# A nanobody against a helical face of an Rpn family nuclease

A glutamate sits among leucines and a methionine on a helical face of the target, an Rpn family recombination-promoting nuclease/putative transposase from Oscillatoriales. All structures and binding effects described here are inferred by computation, not observed in experiments.

Target sequence, possibly a single domain: MNAELSQKDAEIFQKDAQIKQGLLLGIEMGLKFRFGDEAVGILSEISAINDVKLLQEIISQIYQISSTDELRKLYIE

Starting nanobody: EVQLVESGGGVVQPGGSLRLSCVASRIPVGLNDMAWYRQTPGNQRDWLATIFVLGLTDYADSVKGRFTVSRDNAKNTVYLQMNSLRPEDTALYYCRDLVFDYWGQGTLVTVSS

Co-folded model of the target and the binder:
């Protein structure tokens, strides 16, 4: 493997992890506000997601869904 | 370099209790979701508990009611309080930072008479 490409991949992963940190906090805040303690199970599922674009979609939908089951349809299918 | 160091494992009789510690360096445990796992030889690591940034906690059914995850941000430490221990709880226990995907080295818990 090209060492320069491997270093670039690691830098992208670190930036994505920092973005993930902020998105997960925002998602936790939104879900706790909207659904209280019933959100804990879905938070456990969402915390395992590494795809930043999917997390962005999830956070954008938190205030538009009627239930946590609607949100799960974004990432379980 | 980020490091997670587990401690507190040991040998305990069935029905006993242990408290595991996970001390972090270079990451604040209060800003990331943190989790505990365990592993027996030849098996995958099993998720046990997660503590979320804003204080919610979740547990695997096998440990719910017996194990409690908590953290002390001033000491940058995550804890796993294990009560009512059973022989099947014998395993190597790991903490994990779920955001950066760092793992500790593990601490061994043996439950035997």
């Amino acid at each position: 493997m090209n060492a320069e490409l491997s270093q670039k991949d690691a830098e992208i992963f670190q930036k994505d992890a920092q973005i993930k940190q902020g998105l997960l906090l925002g998602i936790e805040m939104g879900l706790k506000f909207r659904f209280g303690d019933e959100a804990v199970g879905i938070l456990s599922e969402i915390s395992a997601i590494n795809d930043v674009k999917l997390l962005q979609e999830i956070i954008s939908q938190i205030y538009q869904i009627s239930s946590t089951d609607e949100l799960r349809k974004l990432y379980i299918e | 370099e980020v490091q997670l160091v587990e401690s507190g494992g040991g040998v305990v009789q069935p029905g006993g209790s242990l408290r595991l510690s996970c001390v972090a360096s270079r990451i604040p445990v209060g800003l990331n979701d943190m989790a505990w796992y365990r592993q027996t030889p030849g098996n995958q690591r099993d998720w046990l508990a997660t503590i979320f940034v804003l204080g919610l906690t979740d547990y695997a059914d096998s440990v719910k009611g017996r194990f409690t995850v908590s953290r002390d941000n001033a000491k940058n430490t995550v804890y796993l309080q294990m009560n009512s221990l059973r022989p099947e709880d014998t395993a190597l226990y790991y903490c994990r930072d779920l955001v950066f995907d760092y793992w500790g080295q593990g601490t061994l818990v043996t439950v035997s008479s």

Numbering is sequential along each chain, without an antibody scheme. The glutamate, target E28, faces the binder's CDR1 and CDR2 loops, while CDR3 meets target A17, K20 and Q21. Each design is made from and compared with the current lead, initially the starting nanobody.

## L98V

In CDR3, binder L98 rests against target S47, and its backbone hydrogen-bonds to target K20. With valine here, predicted affinity is about the same, and the edit is set aside. V98 only grazes S47 and loses the bond, but new contacts elsewhere, including a bond from the binder's G55 backbone to target E28, may compensate.

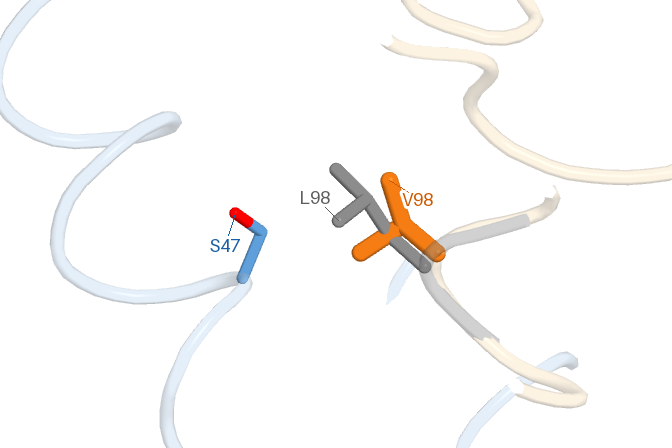
L98V beside target S47, with the old side chain gray, the new one orange and the target blue. These views use one predicted model apiece and draw its polar contacts as dashes; the text counts only contacts that most of the models share.

## F52Y

This edit adds a hydroxyl to binder F52, a CDR2 ring lying against target E28, L43 and S44. The design is predicted to bind more weakly. It cannot be placed reliably on the target, so poor accommodation of the hydroxyl is only a possible explanation.

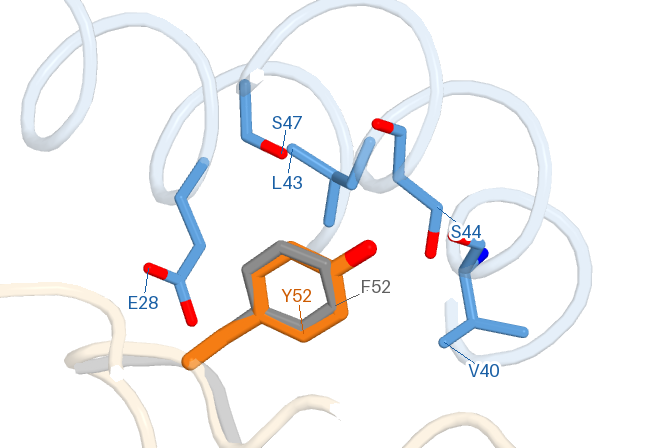
F52Y overlaid on the earlier pose, with target E28, V40, L43, S44 and S47.

## F52I

Isoleucine replaces the same ring, offering target E28, L43 and S44 a branched aliphatic group. Predicted affinity is lower. The pose is again uncertain, but the two results suggest that phenylalanine's shape matters as well as its hydrophobicity.

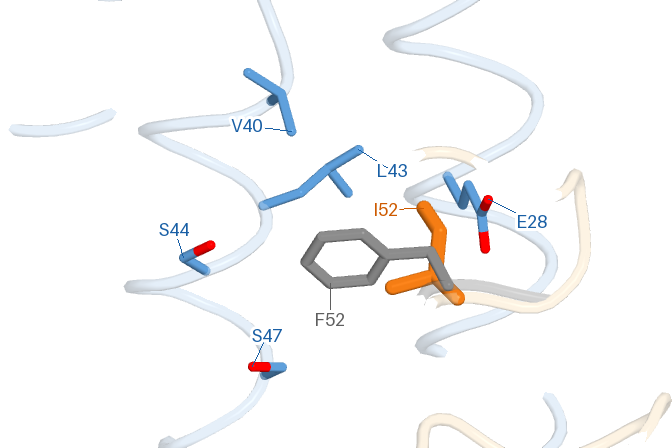
F52I overlaid on the earlier pose, with target E28, V40, L43, S44 and S47.

## F100I

Binder F100, in CDR3, contacts target A17 and here becomes isoleucine. The modelled interaction is essentially unchanged, and the current lead stays. No dependable pose emerges, though the result hints that this ring is replaceable.

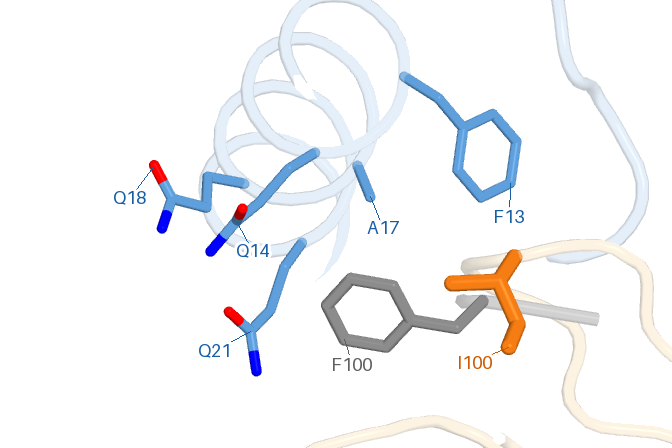
F100I near target F13, Q14, A17, Q18 and Q21.

## V99I

Binder V99, which meets target A17 and Q21 from CDR3, grows by one carbon. Predicted affinity is higher, and this design becomes the current lead. I99 keeps both partners, while binder F100 gains contact with target Q14. The longer side chain probably fills the space against the helix better.

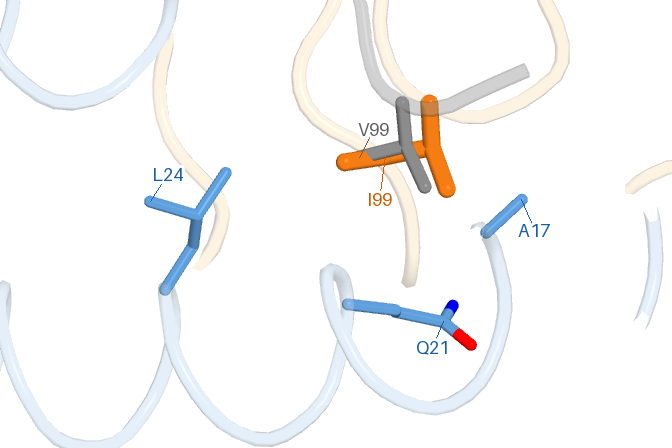
V99I with target A17, Q21 and L24.

## D33W

In CDR1, binder D33 holds its negative charge near that of target E28. Replacing it with tryptophan is predicted to stabilize the complex greatly, and the edit joins V99I in the current lead.

W33 lies against target L24, E28, L43 and S47 and hydrogen-bonds to E28. Its neighbours adjust: binder L54 and L56 reach target K32, and the binder's I99 backbone bonds to target K20. Binder N32 loses its bond to target Q21, and binder F52 and L54 lose packing against target E28 and L25, respectively. The likely benefit is twofold: charge repulsion disappears, and the indole covers nonpolar surface while offering an NH donor to the glutamate.

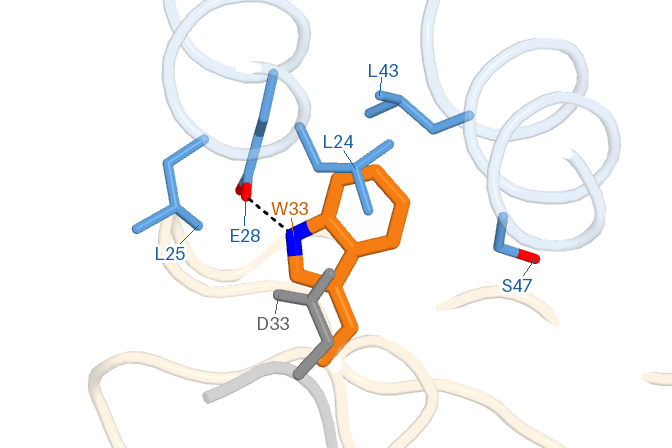
D33W among target L24, L25, E28, L43 and S47.

## L54N and I99L

Binder L54, a CDR2 residue touching target E28, M29 and K32, becomes asparagine. Binder I99, against target Q21 and L24, becomes leucine. The modelled interaction gets much weaker. No reliable pose shows why; added polarity at 54, altered branching at 99 or both could be responsible.

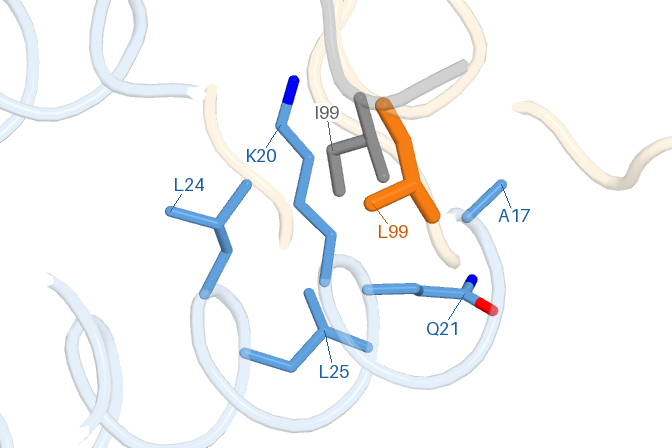
I99L overlaid on the earlier pose, with target A17, K20, Q21, L24 and L25.

## F52E and L56R

Charged residues replace binder F52, now against target V40, L43 and S44, and binder L56, against target K32, D37 and V40. Predicted affinity is far lower. The new contacts are uncertain, but burying charge near V40 and L43 is plausibly costly. Neither edit's share can be separated.

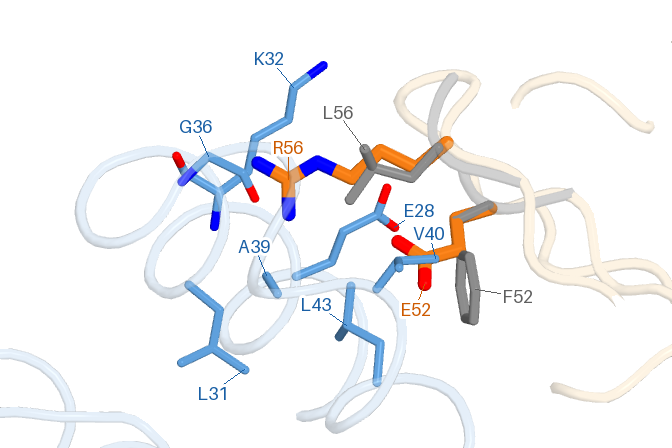
F52E and L56R overlaid on the earlier pose, with target residues including E28, K32, V40 and L43.

## L54R

Arginine replaces binder L54, which nestles against target E28, M29 and K32 and makes backbone hydrogen bonds to E28 and K32. The edit is predicted to destabilize the complex. R54 keeps those bonds but no longer packs against K32. Leucine may fit the lysine's hydrocarbon stem better, without bringing a second positive charge.

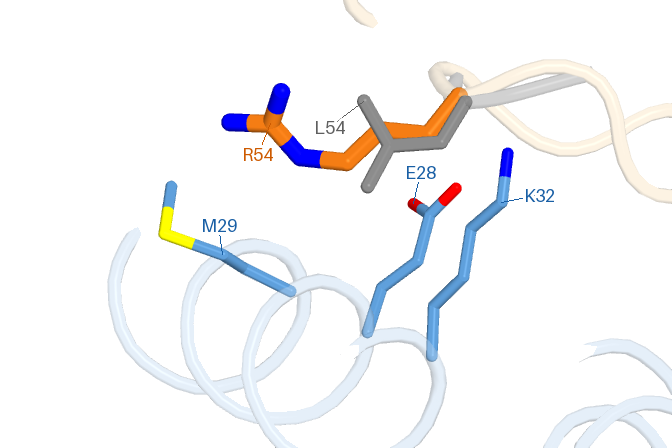
L54R beside target E28, M29 and K32.

## F52V and D58Y

Valine replaces binder F52 over target V40, L43 and S44. Tyrosine replaces binder D58, which touches V40 and hydrogen-bonds to S44. The design is predicted to bind much more weakly. Its pose is unresolved; losing the ring probably contributes, as before, while the effect of D58Y alone is unknown.

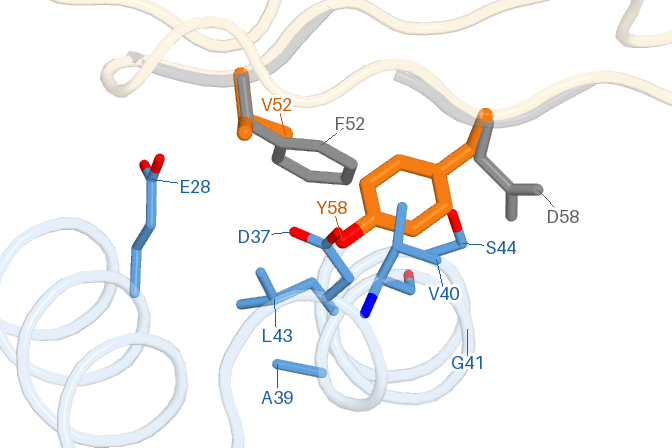
F52V and D58Y overlaid on the earlier pose, with target residues including D37, V40, L43 and S44.

## L54G

Glycine removes the side chain that binder L54 sets against target E28, M29 and K32. Predicted affinity is much lower. Without a trustworthy pose the reason is tentative: packing is presumably lost, and a more flexible loop may hold its backbone hydrogen bonds less well.

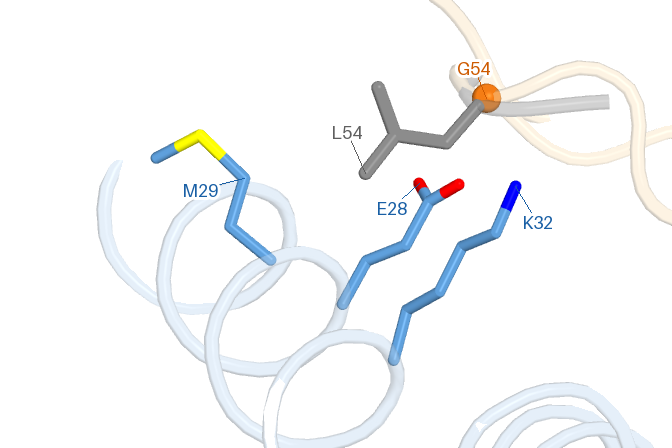
L54G overlaid on the earlier pose, with target E28, M29 and K32.

## L54F and F100P

Binder L54, on target E28, M29 and K32, becomes phenylalanine, while binder F100, on target A17 and Q21, becomes proline. Together they are predicted to destabilize the complex greatly.

F54 trades packing against K32 for target L25, and P100 meets target F13 and A17. Binder L56 also loses K32, and the backbone bond from binder I99 to target K20 gives way to packing. Despite other contacts gained, the ring may displace CDR2, or proline may distort CDR3.

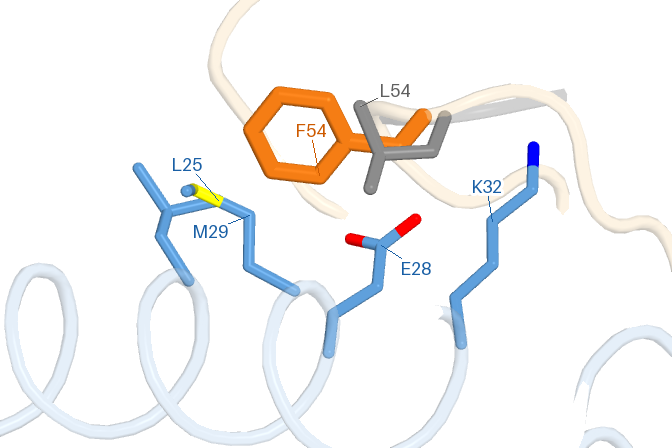
L54F with target L25, E28, M29 and K32.

## V53S and T57V

In CDR2, serine replaces binder V53, which touches target L25 and bonds through its backbone to target E28. Valine replaces binder T57, which brushes target V40. The design is predicted to bind more tightly and becomes the current lead.

S53 keeps the backbone bond but leaves L25, and V57 remains peripheral. These contacts do not explain the gain, which could come from either edit or both.

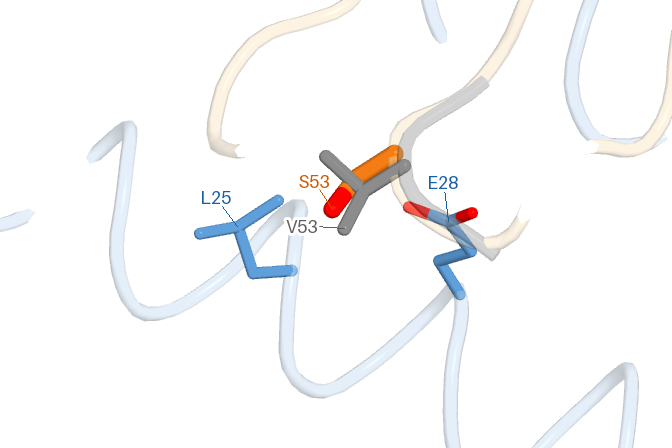
V53S beside target L25 and E28.

## N32S

Binder N32, in CDR1, now only skims target Q21. Shortening it to serine leaves predicted affinity about level, and the edit is not kept. S32 has no lasting target contact, while binder I99 gains target L25. The asparagine appears to contribute little at this stage.

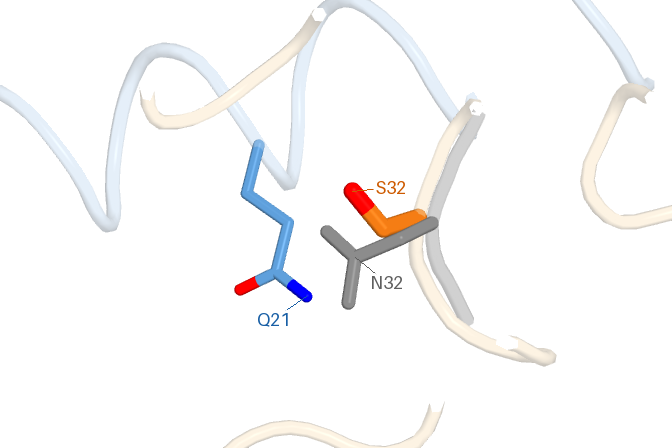
N32S near target Q21.

## V29L

Leucine replaces binder V29, a CDR1 residue with no persistent target contact. The modelled interaction gets weaker. L29 also stays clear of the target, so contacts offer no explanation; the larger side chain may alter the loop's shape.

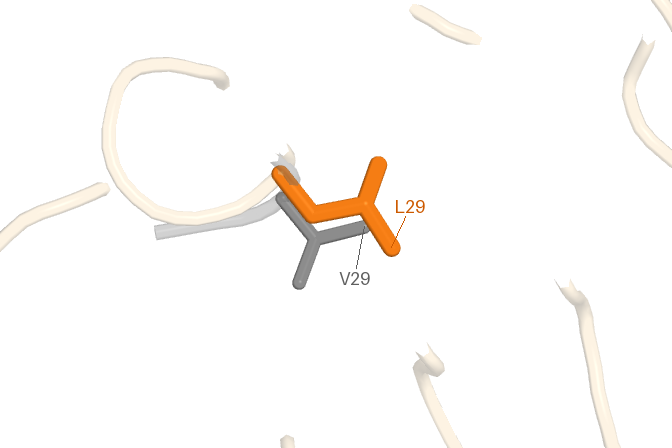
V29L, with no target residue close enough to draw.

## V29L and L98T

The same edit at the noncontacting binder V29 is paired with threonine in place of binder L98, which lightly touches target K20 and S47. Predicted affinity is lower. Contacts at both positions are unchanged, although binder S53 gains a hydrogen bond to target E28. Given its effect alone, V29L may account for the loss.

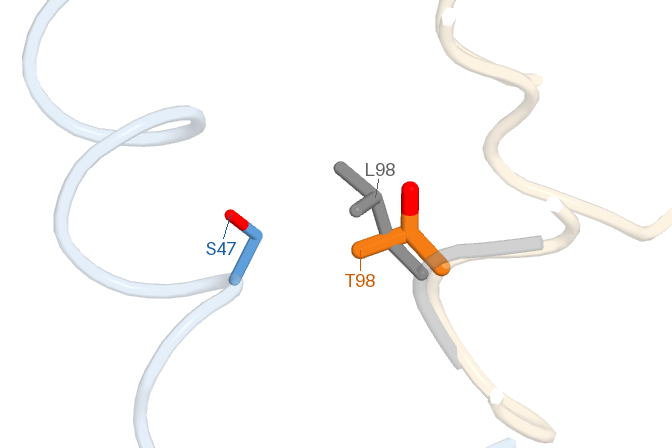
L98T beside target S47.

## The design carrying D33W, V53S, T57V and V99I

The best design overall carries these four edits and is predicted to bind far more tightly than the starting nanobody, with a confidently modelled interface.

Final sequence: EVQLVESGGGVVQPGGSLRLSCVASRIPVGLNWMAWYRQTPGNQRDWLATIFSLGLVDYADSVKGRFTVSRDNAKNTVYLQMNSLRPEDTALYYCRDLIFDYWGQGTLVTVSS

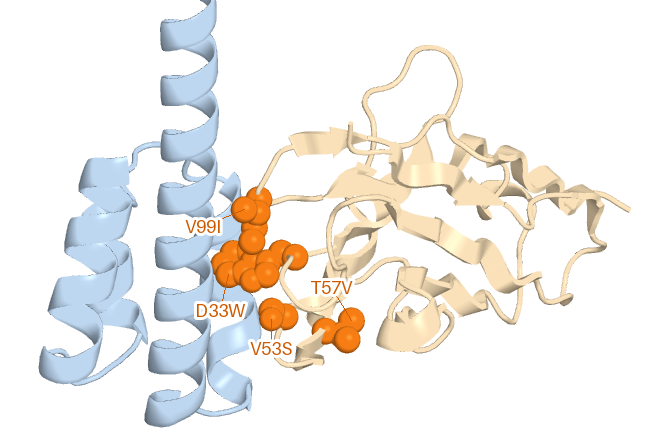
The final complex, with the target pale blue, the binder pale orange and the side chains changed by D33W, V53S, T57V and V99I as orange spheres.

## What this target wants from a binder

The predictions favor hydrogen bonds to target E28, surrounded by well-fitted nonpolar side chains. The clearest preference is for tryptophan over aspartate at binder position 33, where it both bonds to E28 and covers target L24 and L43.

In the binder's CDR2, they favor phenylalanine at 52 over target V40 and L43, and leucine at 54 against target M29 and K32. Binder L56 and D58 extend this surface, though neither is tested alone, and S53 and V57 are supported only as a pair. In CDR3, isoleucine at 99 suits target Q21 and L24, while positions 98 and 100 appear more tolerant, accepting valine and isoleucine, respectively, in the starting design.

The predictions argue against a negative charge facing target E28, against replacing binder F52 or L54 with any of the residues tried, and against leucine at binder position 29, even though it lies outside the interface.